Side-chain changes in a minibinder against a bacterial 8-oxo-dGTP diphosphatase

The target was an 8-oxo-dGTP diphosphatase from a Verrucomicrobiales bacterium, a type of enzyme that hydrolyzes oxidized dGTP before it can enter DNA. All structures and binding effects described here were inferred by computation, and none was observed experimentally.

The target sequence: MKALAGNPVRVAAGLVFKNDELLISKRPESVHLGGLWEFPGGKLEIGETYEDCVIREIYEELGIEVKVDYIFEEVLHQYGDITIFIKFFICKLLRGEPKKIQCSDFVWVRRNDLGIYDFPSADIKIINRLRNDNALWGN

The starting design, a helical minibinder of 74 residues: MTFREFVKGMSELLLYDFYDALLEAGETEAAKKLKEALLHPREFTPEELKEMEEVMKKAREAFEEARRRRREQQ

Predicted structure:
């Protein structure tokens, strides 16, 4: 790790499961900014924990309540001179049905279908790890 | 309106992928504008948002070109 990274941008992302399916979302179609899918999440606000951030962002984007189960992975990623630190949390749906509040589309995706969707570069490692985790799906 | 409101719904990671793609494409002025908007939130005028619309269009084009190149290197 390079010592020049200073103050990374802190991001939380949610891996929201309902039974055997994982929730993914897509940005608003009116903007159409790249055609990529994403895990719900966002940048930490001042004084916010990562867990609180991911719960808040999921509610803001999709209108559902979740609980954080555990941290799945932490990723430090470099974009030019910007460093991003992301915590990915396994989350369980507690209440509600997803709505298109801050996204143009969403899908509950099965393990074997996850690979047909395009994701940002920082998510590639997580996608591979999710697909290879037998205990995560179908318990 | 803030830039984050302008692009609400977008993954933070996708916005940074766009920044990286602009740098790779040599679009340094567009990259500077996107970086400033991402790191230093403020209210944007309608004129500034129109400029950011062009920045995002360039970023999408650069991002798609970068993805195309990676597929060709398979």
């Amino acid at each position: 790790m390079k010592a020049l990274a200073g103050n990374p941008v802190r991001v939380a992302a949610g891996l929201v499961f309902k039974n055997d399916e994982l929730l993914i979302s897509k940005r608003p179609e009116s903007v159409h900014l790249g055609g990529l899918w994403e895990f719900p999440g966002g940048k930490l606000e001042i004084g916010e924990t990562y867990e609180d951030c991911v719960i808040r962002e999921i509610y803001e984007e999709l209108g559902i309540e979740v609980k954080v189960d555990y941290i799945f992975e932490e990723v430090l990623h470099q974009y030019g001179d910007i460093t991003i630190f992301i915590k990915f949390f396994i989350c369980k749906l507690l209440r509600g049905e997803p709505k298109k509040i801050q996204c143009s589309d969403f899908v509950w995706v099965r393990r074997n279908d996850l690979g047909i969707y395009d994701f940002p570069s920082a998510d590639i490692k997580i996608i591979n790890r999710l697909r290879n985790d037998n205990a995560l799906w179908g318990n | 309106m803030t830039f984050r409101e302008f692009v609400k719904g977008m993954s933070e990671l996708l916005l940074y992928d766009f920044y990286d793609a602009l740098l790779e494409a040599g679009e340094t002025e567009a990259a500077k504008k996107l970086k400033e908007a991402l790191l230093h939130p403020r209210e944007f005028t309608p004129e500034e948002l129109k400029e950011m619309e062009e920045v995002m269009k360039k970023a999408r084009e650069a991002f798609e070109e970068a993805r195309r190149r990676r597929r060709e290197q398979q």

The site on the target included a largely hydrophobic strand surface made of Val9, Tyr79, Ile82, Ile84 and Ile86, with Asp81 in an adjoining turn. Other parts came from the stretch between Arg27 and Lys43, including Leu33 and Leu36, and from the segment between Asp118 and Asp123. The binder laid its second helix across this site, with its third and fourth helices contributing at the edges. Each trial was made from, and compared with, the best design so far, called the baseline.

In trial 1, with Y16E, the binder was predicted to hold the target less firmly. Tyr16, on the binder's second helix, had rested against the target's Val9, Tyr79, Ile82 and Ile84. The variant could not be placed reliably, so its contacts were unknown, but burying a carboxylate among these side chains would probably be costly. The edit was dropped.

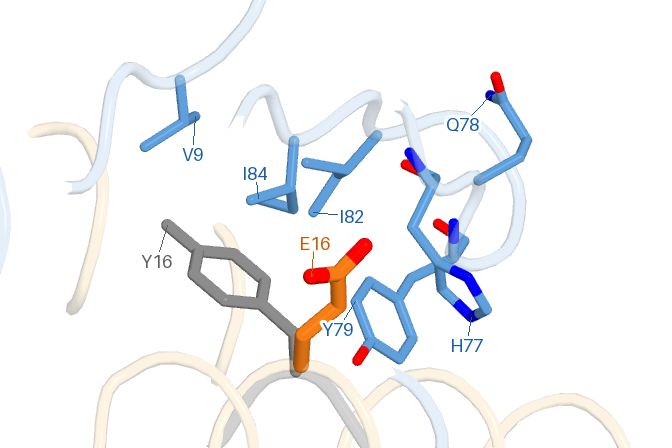
Y16E laid onto the baseline pose near the target's Val9, Tyr79, Ile82 and Ile84, with the old side chain gray, the new one orange and target residues blue. Each close-up shows one of several predicted models, with close polar atoms joined by dashes; the text counts only contacts that most of the models share.

Bearing R60K, the binder of trial 2 bound with about the same predicted strength. Arg60, on the fourth helix, had lain against the target's His32 and Leu33, whereas lysine reached only Leu33. The contact with His32 seemed to matter little, and arginine stayed.

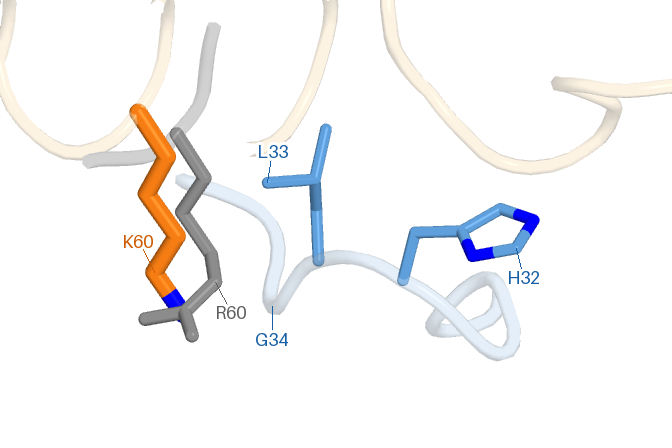
R60K beside the target's His32, Leu33 and Gly34.

Trial 3, D17Y+Y19F, destabilized the modelled complex. The binder's Asp17 had hydrogen-bonded to the target's Tyr79 and to both the side chain and backbone of Ser121, while the binder's Tyr19 had bonded to Asp81 and leaned on Tyr79 and Ile82. No dependable pose emerged. One edit replaced a small carboxylate with a bulky ring and the other removed a bonding hydroxyl, so either could have been responsible. Neither was kept.

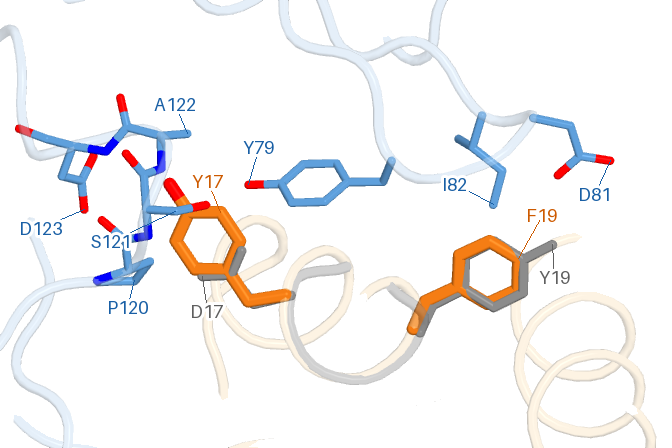
D17Y+Y19F laid onto the baseline pose, with the target's Tyr79, Asp81, Ile82 and Ser121.

In trial 4, the D17E variant was predicted to associate far more readily than the baseline. Glutamate preserved the hydrogen bonds to the target's Tyr79 and Ser121 and added packing against Pro120. Its extra methylene probably let the carboxylate reach its partners more comfortably while supplying a little nonpolar surface. This became the baseline.

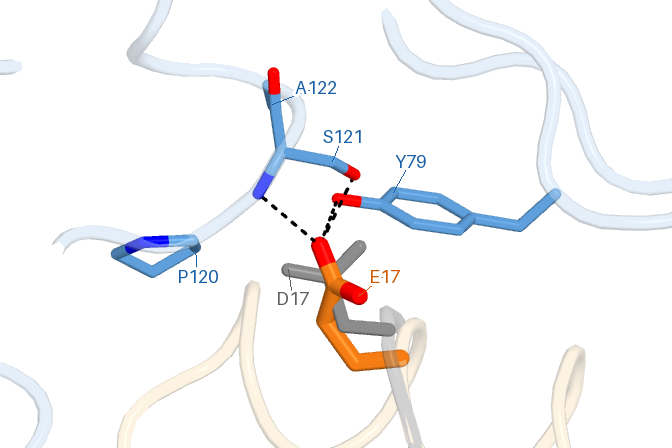
D17E among the target's Tyr79, Pro120, Ser121 and Ala122.

Against that baseline, E17T in trial 5 lost heavily on predicted affinity. Threonine only grazed the target's Tyr79 and made none of the glutamate's hydrogen bonds. The binder's Leu13 also came away from the target's Pro120, and its Leu39 from Ile82. A short, branched side chain apparently could not span the gap, and Glu17 was retained.

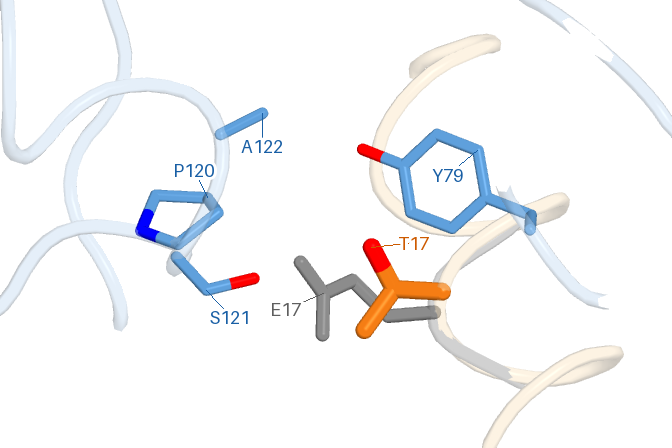
E17T with the target's Tyr79, Pro120 and Ser121.

In trial 6, L14Q+R67M likely enhanced binding, according to the model. Like the leucine before it, the binder's Gln14 packed against the target's Leu36, but it also hydrogen-bonded to that residue's backbone. On the fourth helix, Met67 gave up the arginine's salt bridge to the target's Asp118 and instead lay against Leu36 and Asp118. The binder's Arg71 took over the salt bridge, and its Arg70 bonded to the backbone of the target's Phe119. The charge pairing thus survived alongside new packing, although the gain could not be assigned to either edit. Both were carried forward.

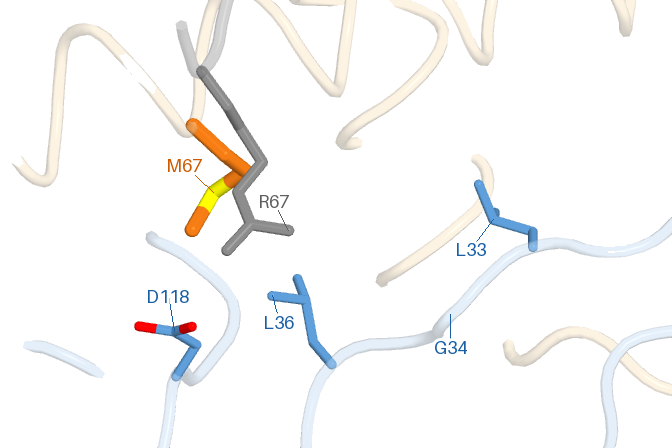
R67M near the target's Leu33, Leu36 and Asp118.

With K35V+L39I in trial 7, the binder was expected to hold the target much less firmly. On its third helix, Lys35 had formed a salt bridge with the target's Asp81 and packed against Asp81 and Ile82, while Leu39 had also touched Ile82. Valine kept only the Ile82 contact, and isoleucine made no lasting one. The missing salt bridge was a plausible cause, but so was placing two beta-branched residues in a helix. Both edits were discarded.

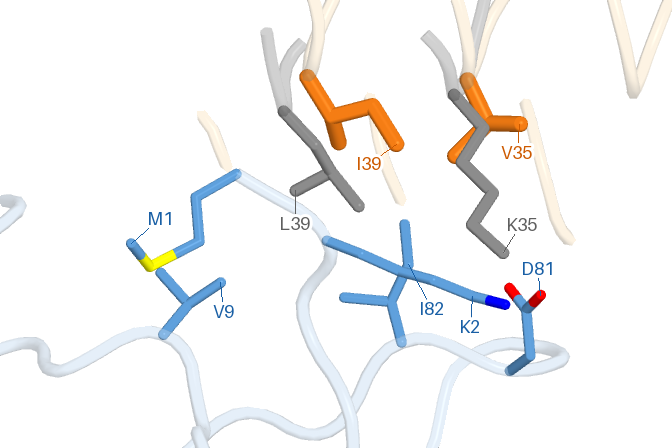
K35V+L39I near the target's Asp81 and Ile82.

Carrying F18Y, the binder of trial 8 had essentially unchanged predicted binding strength. Its Phe18 had no persistent target contact in this baseline, and tyrosine merely brushed the target's Glu29. The binder's Gln14 stopped packing on the target's Leu36, and its Arg60 on Leu33, without evident cost. The baseline stood.

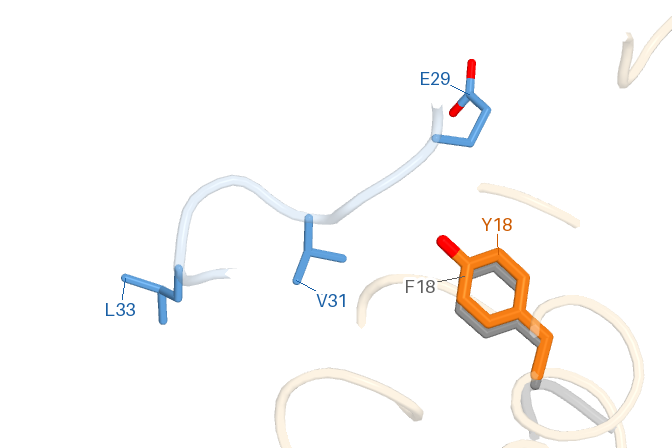
F18Y near the target's Glu29, Val31 and Leu33.

Trial 9, V7Q, left the computed stability of the complex about where it was. Neither valine nor glutamine at this position in the binder's first helix engaged the target consistently, which fitted the neutral result. Valine stayed.

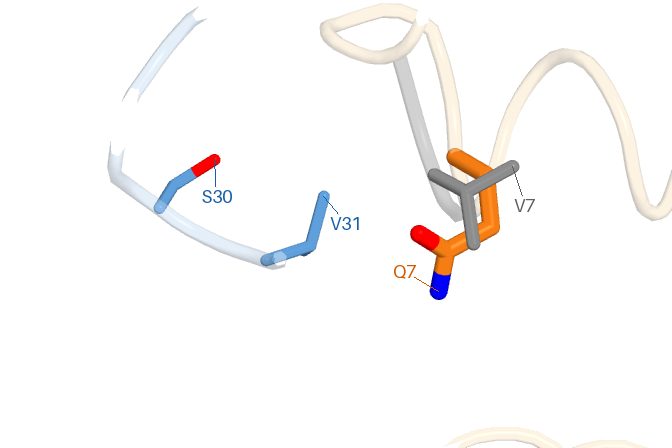
V7Q with the target's Ser30 and Val31.

In trial 10, the R4E+Y16L+F18Y variant associated more readily than the baseline in the prediction. The binder's position 4 had no stable target contact before or after. Leu16 no longer reached the target's Val9 but stayed against Tyr79, Ile82 and Ile84, and Tyr18 now rested on the target's Leu33. The binder's Ser11 lost its packing against the target's Arg27.

Leucine may have fitted the hydrophobic surface more easily than tyrosine, without the charge that glutamate had brought. F18Y had been neutral alone, but that did not establish which edit, or which combination, helped here. All three entered the baseline.

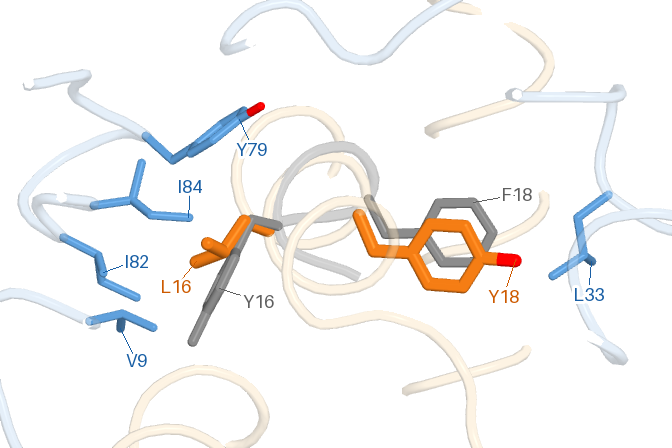
Y16L+F18Y with the target's Val9, Leu33, Tyr79, Ile82 and Ile84.

Q14M+E17Y+Y19W, in trial 11, fell far behind the baseline on predicted affinity. The binder's Gln14 had packed on the target's Leu36, its Glu17 had bonded to Tyr79 and Ser121, and its Tyr19 had bonded to Asp81. The variant found no convincing position on the target. Losing the carboxylate was the natural suspect, given E17T, although the larger ring at 19 or the methionine could have contributed. None was adopted.

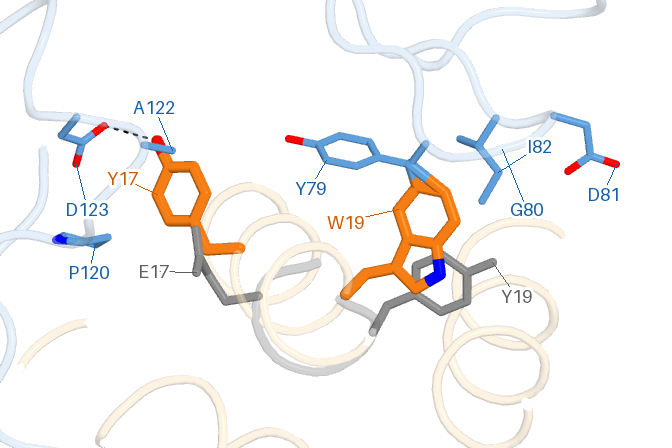
E17Y+Y19W laid onto the baseline pose, with the target's Tyr79, Asp81, Ile82 and Pro120.

By the model's account, E17A+L23A in trial 12 likely diminished binding by a large margin. Again the pose was too uncertain to interpret. The binder's Leu23 had only skimmed the target's Gly80, whereas its Glu17 had packed against Leu36, Tyr79 and Pro120 besides making its hydrogen bonds. Truncating the glutamate was therefore the likelier cause, though it was not tested alone. The baseline was unchanged.

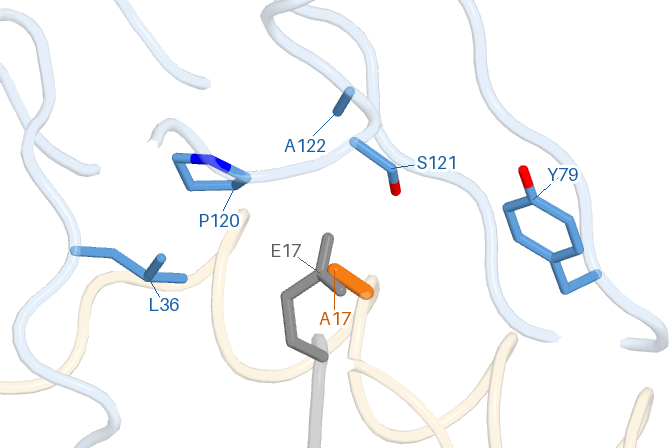
E17A laid onto the baseline pose, with the target's Leu36, Tyr79, Pro120 and Ser121.

With T28L in trial 13, the modelled binder held the target about as firmly. Position 28, on the third helix, lay away from the target with either side chain. The binder's Ser11 regained its packing on the target's Arg27, to no apparent benefit, and threonine was kept.

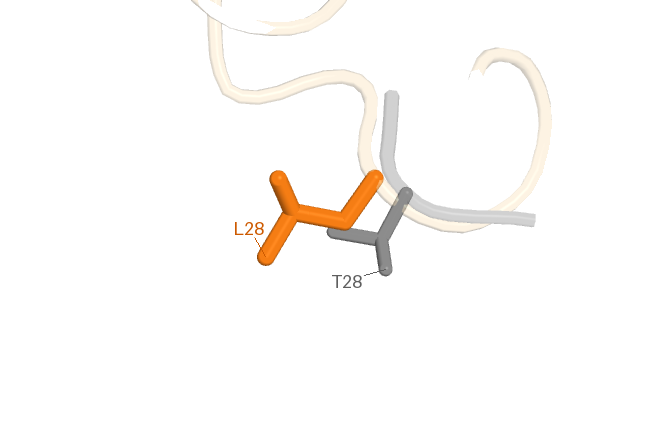
T28L, with no target residue close enough to be drawn.

Bearing E12D, the binder of trial 14 was computed to bind with much the same strength. Glu12, at the start of its second helix, had packed against the target's Lys43. Aspartate kept that contact, formed a salt bridge with the lysine and touched the target's Leu4. The binder's Glu4 also picked up the target's Met1, and its Ser11 met Arg27. However, its Leu13 left the target's Ile84 and Ile86, and its Lys35 left Ile82. The gains and losses may have cancelled, and the edit was set aside.

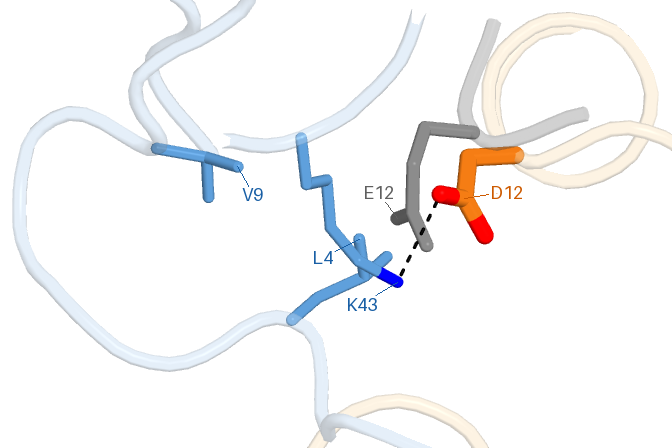
E12D with the target's Leu4, Val9 and Lys43.

Trial 15, L13I+F63I, made the predicted complex less stable. The binder's Leu13 had touched the target's Ile84, Ile86 and Pro120, and isoleucine missed Ile86. Its Phe63 had rested on the target's Leu36, a contact that Ile63 did not sustain. The binder shifted, its Ser11 meeting the target's Arg27 while its Lys35 and Leu39 lost Ile82. Hydrophobicity alone seemed insufficient without the right shape, at one position or both. Neither edit was kept.

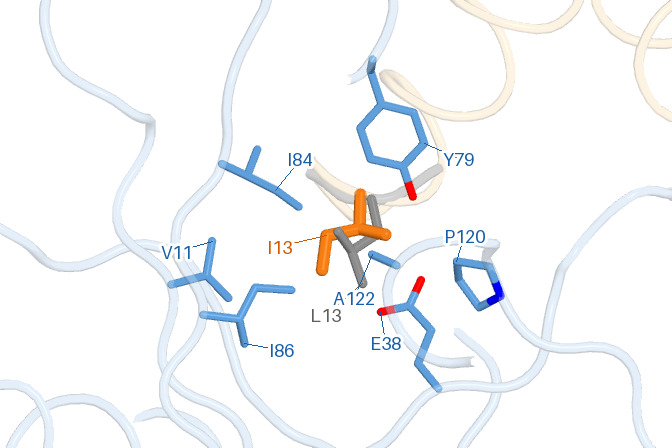
L13I among the target's Ile84, Ile86, Pro120 and Ala122.

In trial 16, the E12P variant was expected to associate less readily than the baseline. Proline still touched the target's Lys43, and the binder's Ser11 gained Arg27, but its Leu39 lost Ile82. These small changes did not clearly explain the result, and proline's rigid backbone may have disturbed the approach to the second helix. It was dropped.

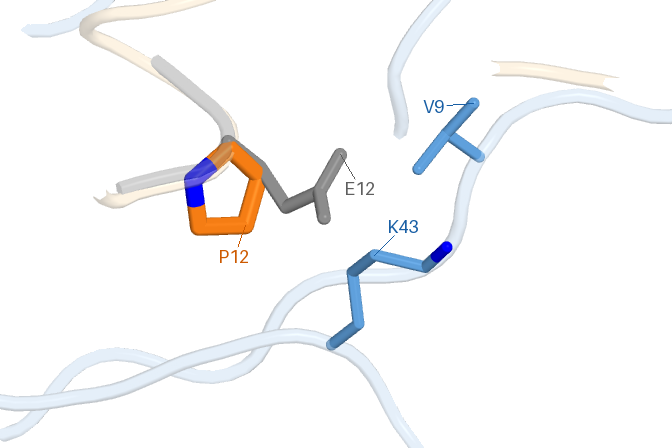
E12P beside the target's Val9 and Lys43.

In trial 17, E12I beat the baseline on predicted affinity. Isoleucine packed against the target's Lys43, as glutamate had. The binder's Ser11 gained the target's Arg27, as it had in variants that fared no better, and its Leu13 lost Ile84. The contacts offered no clear explanation, though isoleucine may have covered the lysine's aliphatic stem better than the acids or proline did. The edit was kept.

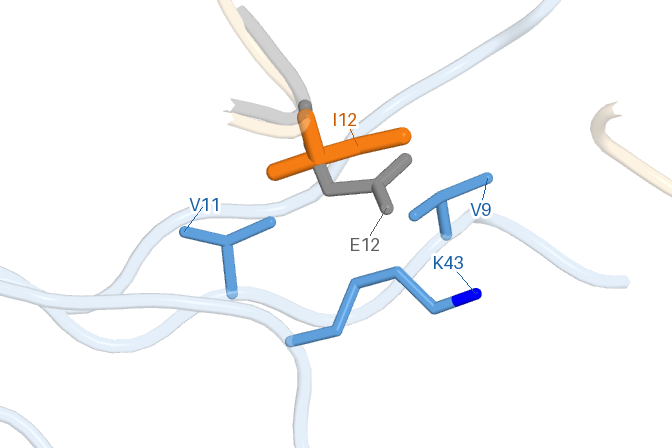
E12I with the target's Val9, Val11 and Lys43.

That variant was the best design overall, carrying R4E+E12I+L14Q+Y16L+D17E+F18Y+R67M. It was predicted to bind far better than the starting design, and its interface was modelled with confidence.

The final sequence: MTFEEFVKGMSILQLLEYYDALLEAGETEAAKKLKEALLHPREFTPEELKEMEEVMKKAREAFEEAMRRRREQQ

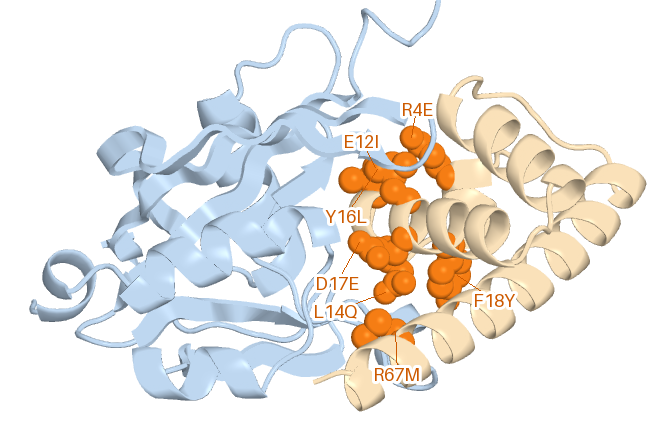
The whole final complex, with the target pale blue, the binder pale orange and side chains that differ from the start shown as orange spheres.

For this target, the predictions most clearly favored glutamate at binder position 17, long enough to hydrogen-bond to the target's Tyr79 and Ser121 while packing on Pro120. Around it they favored nonpolar side chains on the second helix: isoleucine at 12 against the target's Lys43, leucine at 13 against Ile86 and Pro120, and leucine at 16 against Tyr79, Ile82 and Ile84. At one edge, the binder's Tyr19 and Lys35 supplied a hydrogen bond and a salt bridge to the target's Asp81. At the other, the binder's Phe63 and Met67 covered the target's Leu36, while its Arg70 and Arg71 engaged the Phe119 backbone and Asp118. Support for several of these choices came only from combined edits or modelled contacts, and Gln14 and Tyr18, though carried along, held no steady contact in the final model.

The predictions disfavored an acid at binder position 16, proline at 12 and threonine at 17. Every combination that put alanine or tyrosine at 17 also fared worse, as did the paired beta-branched replacements at 35 and 39 and at 13 and 63. Edits away from the interface, at 7 and 28, made no appreciable predicted difference.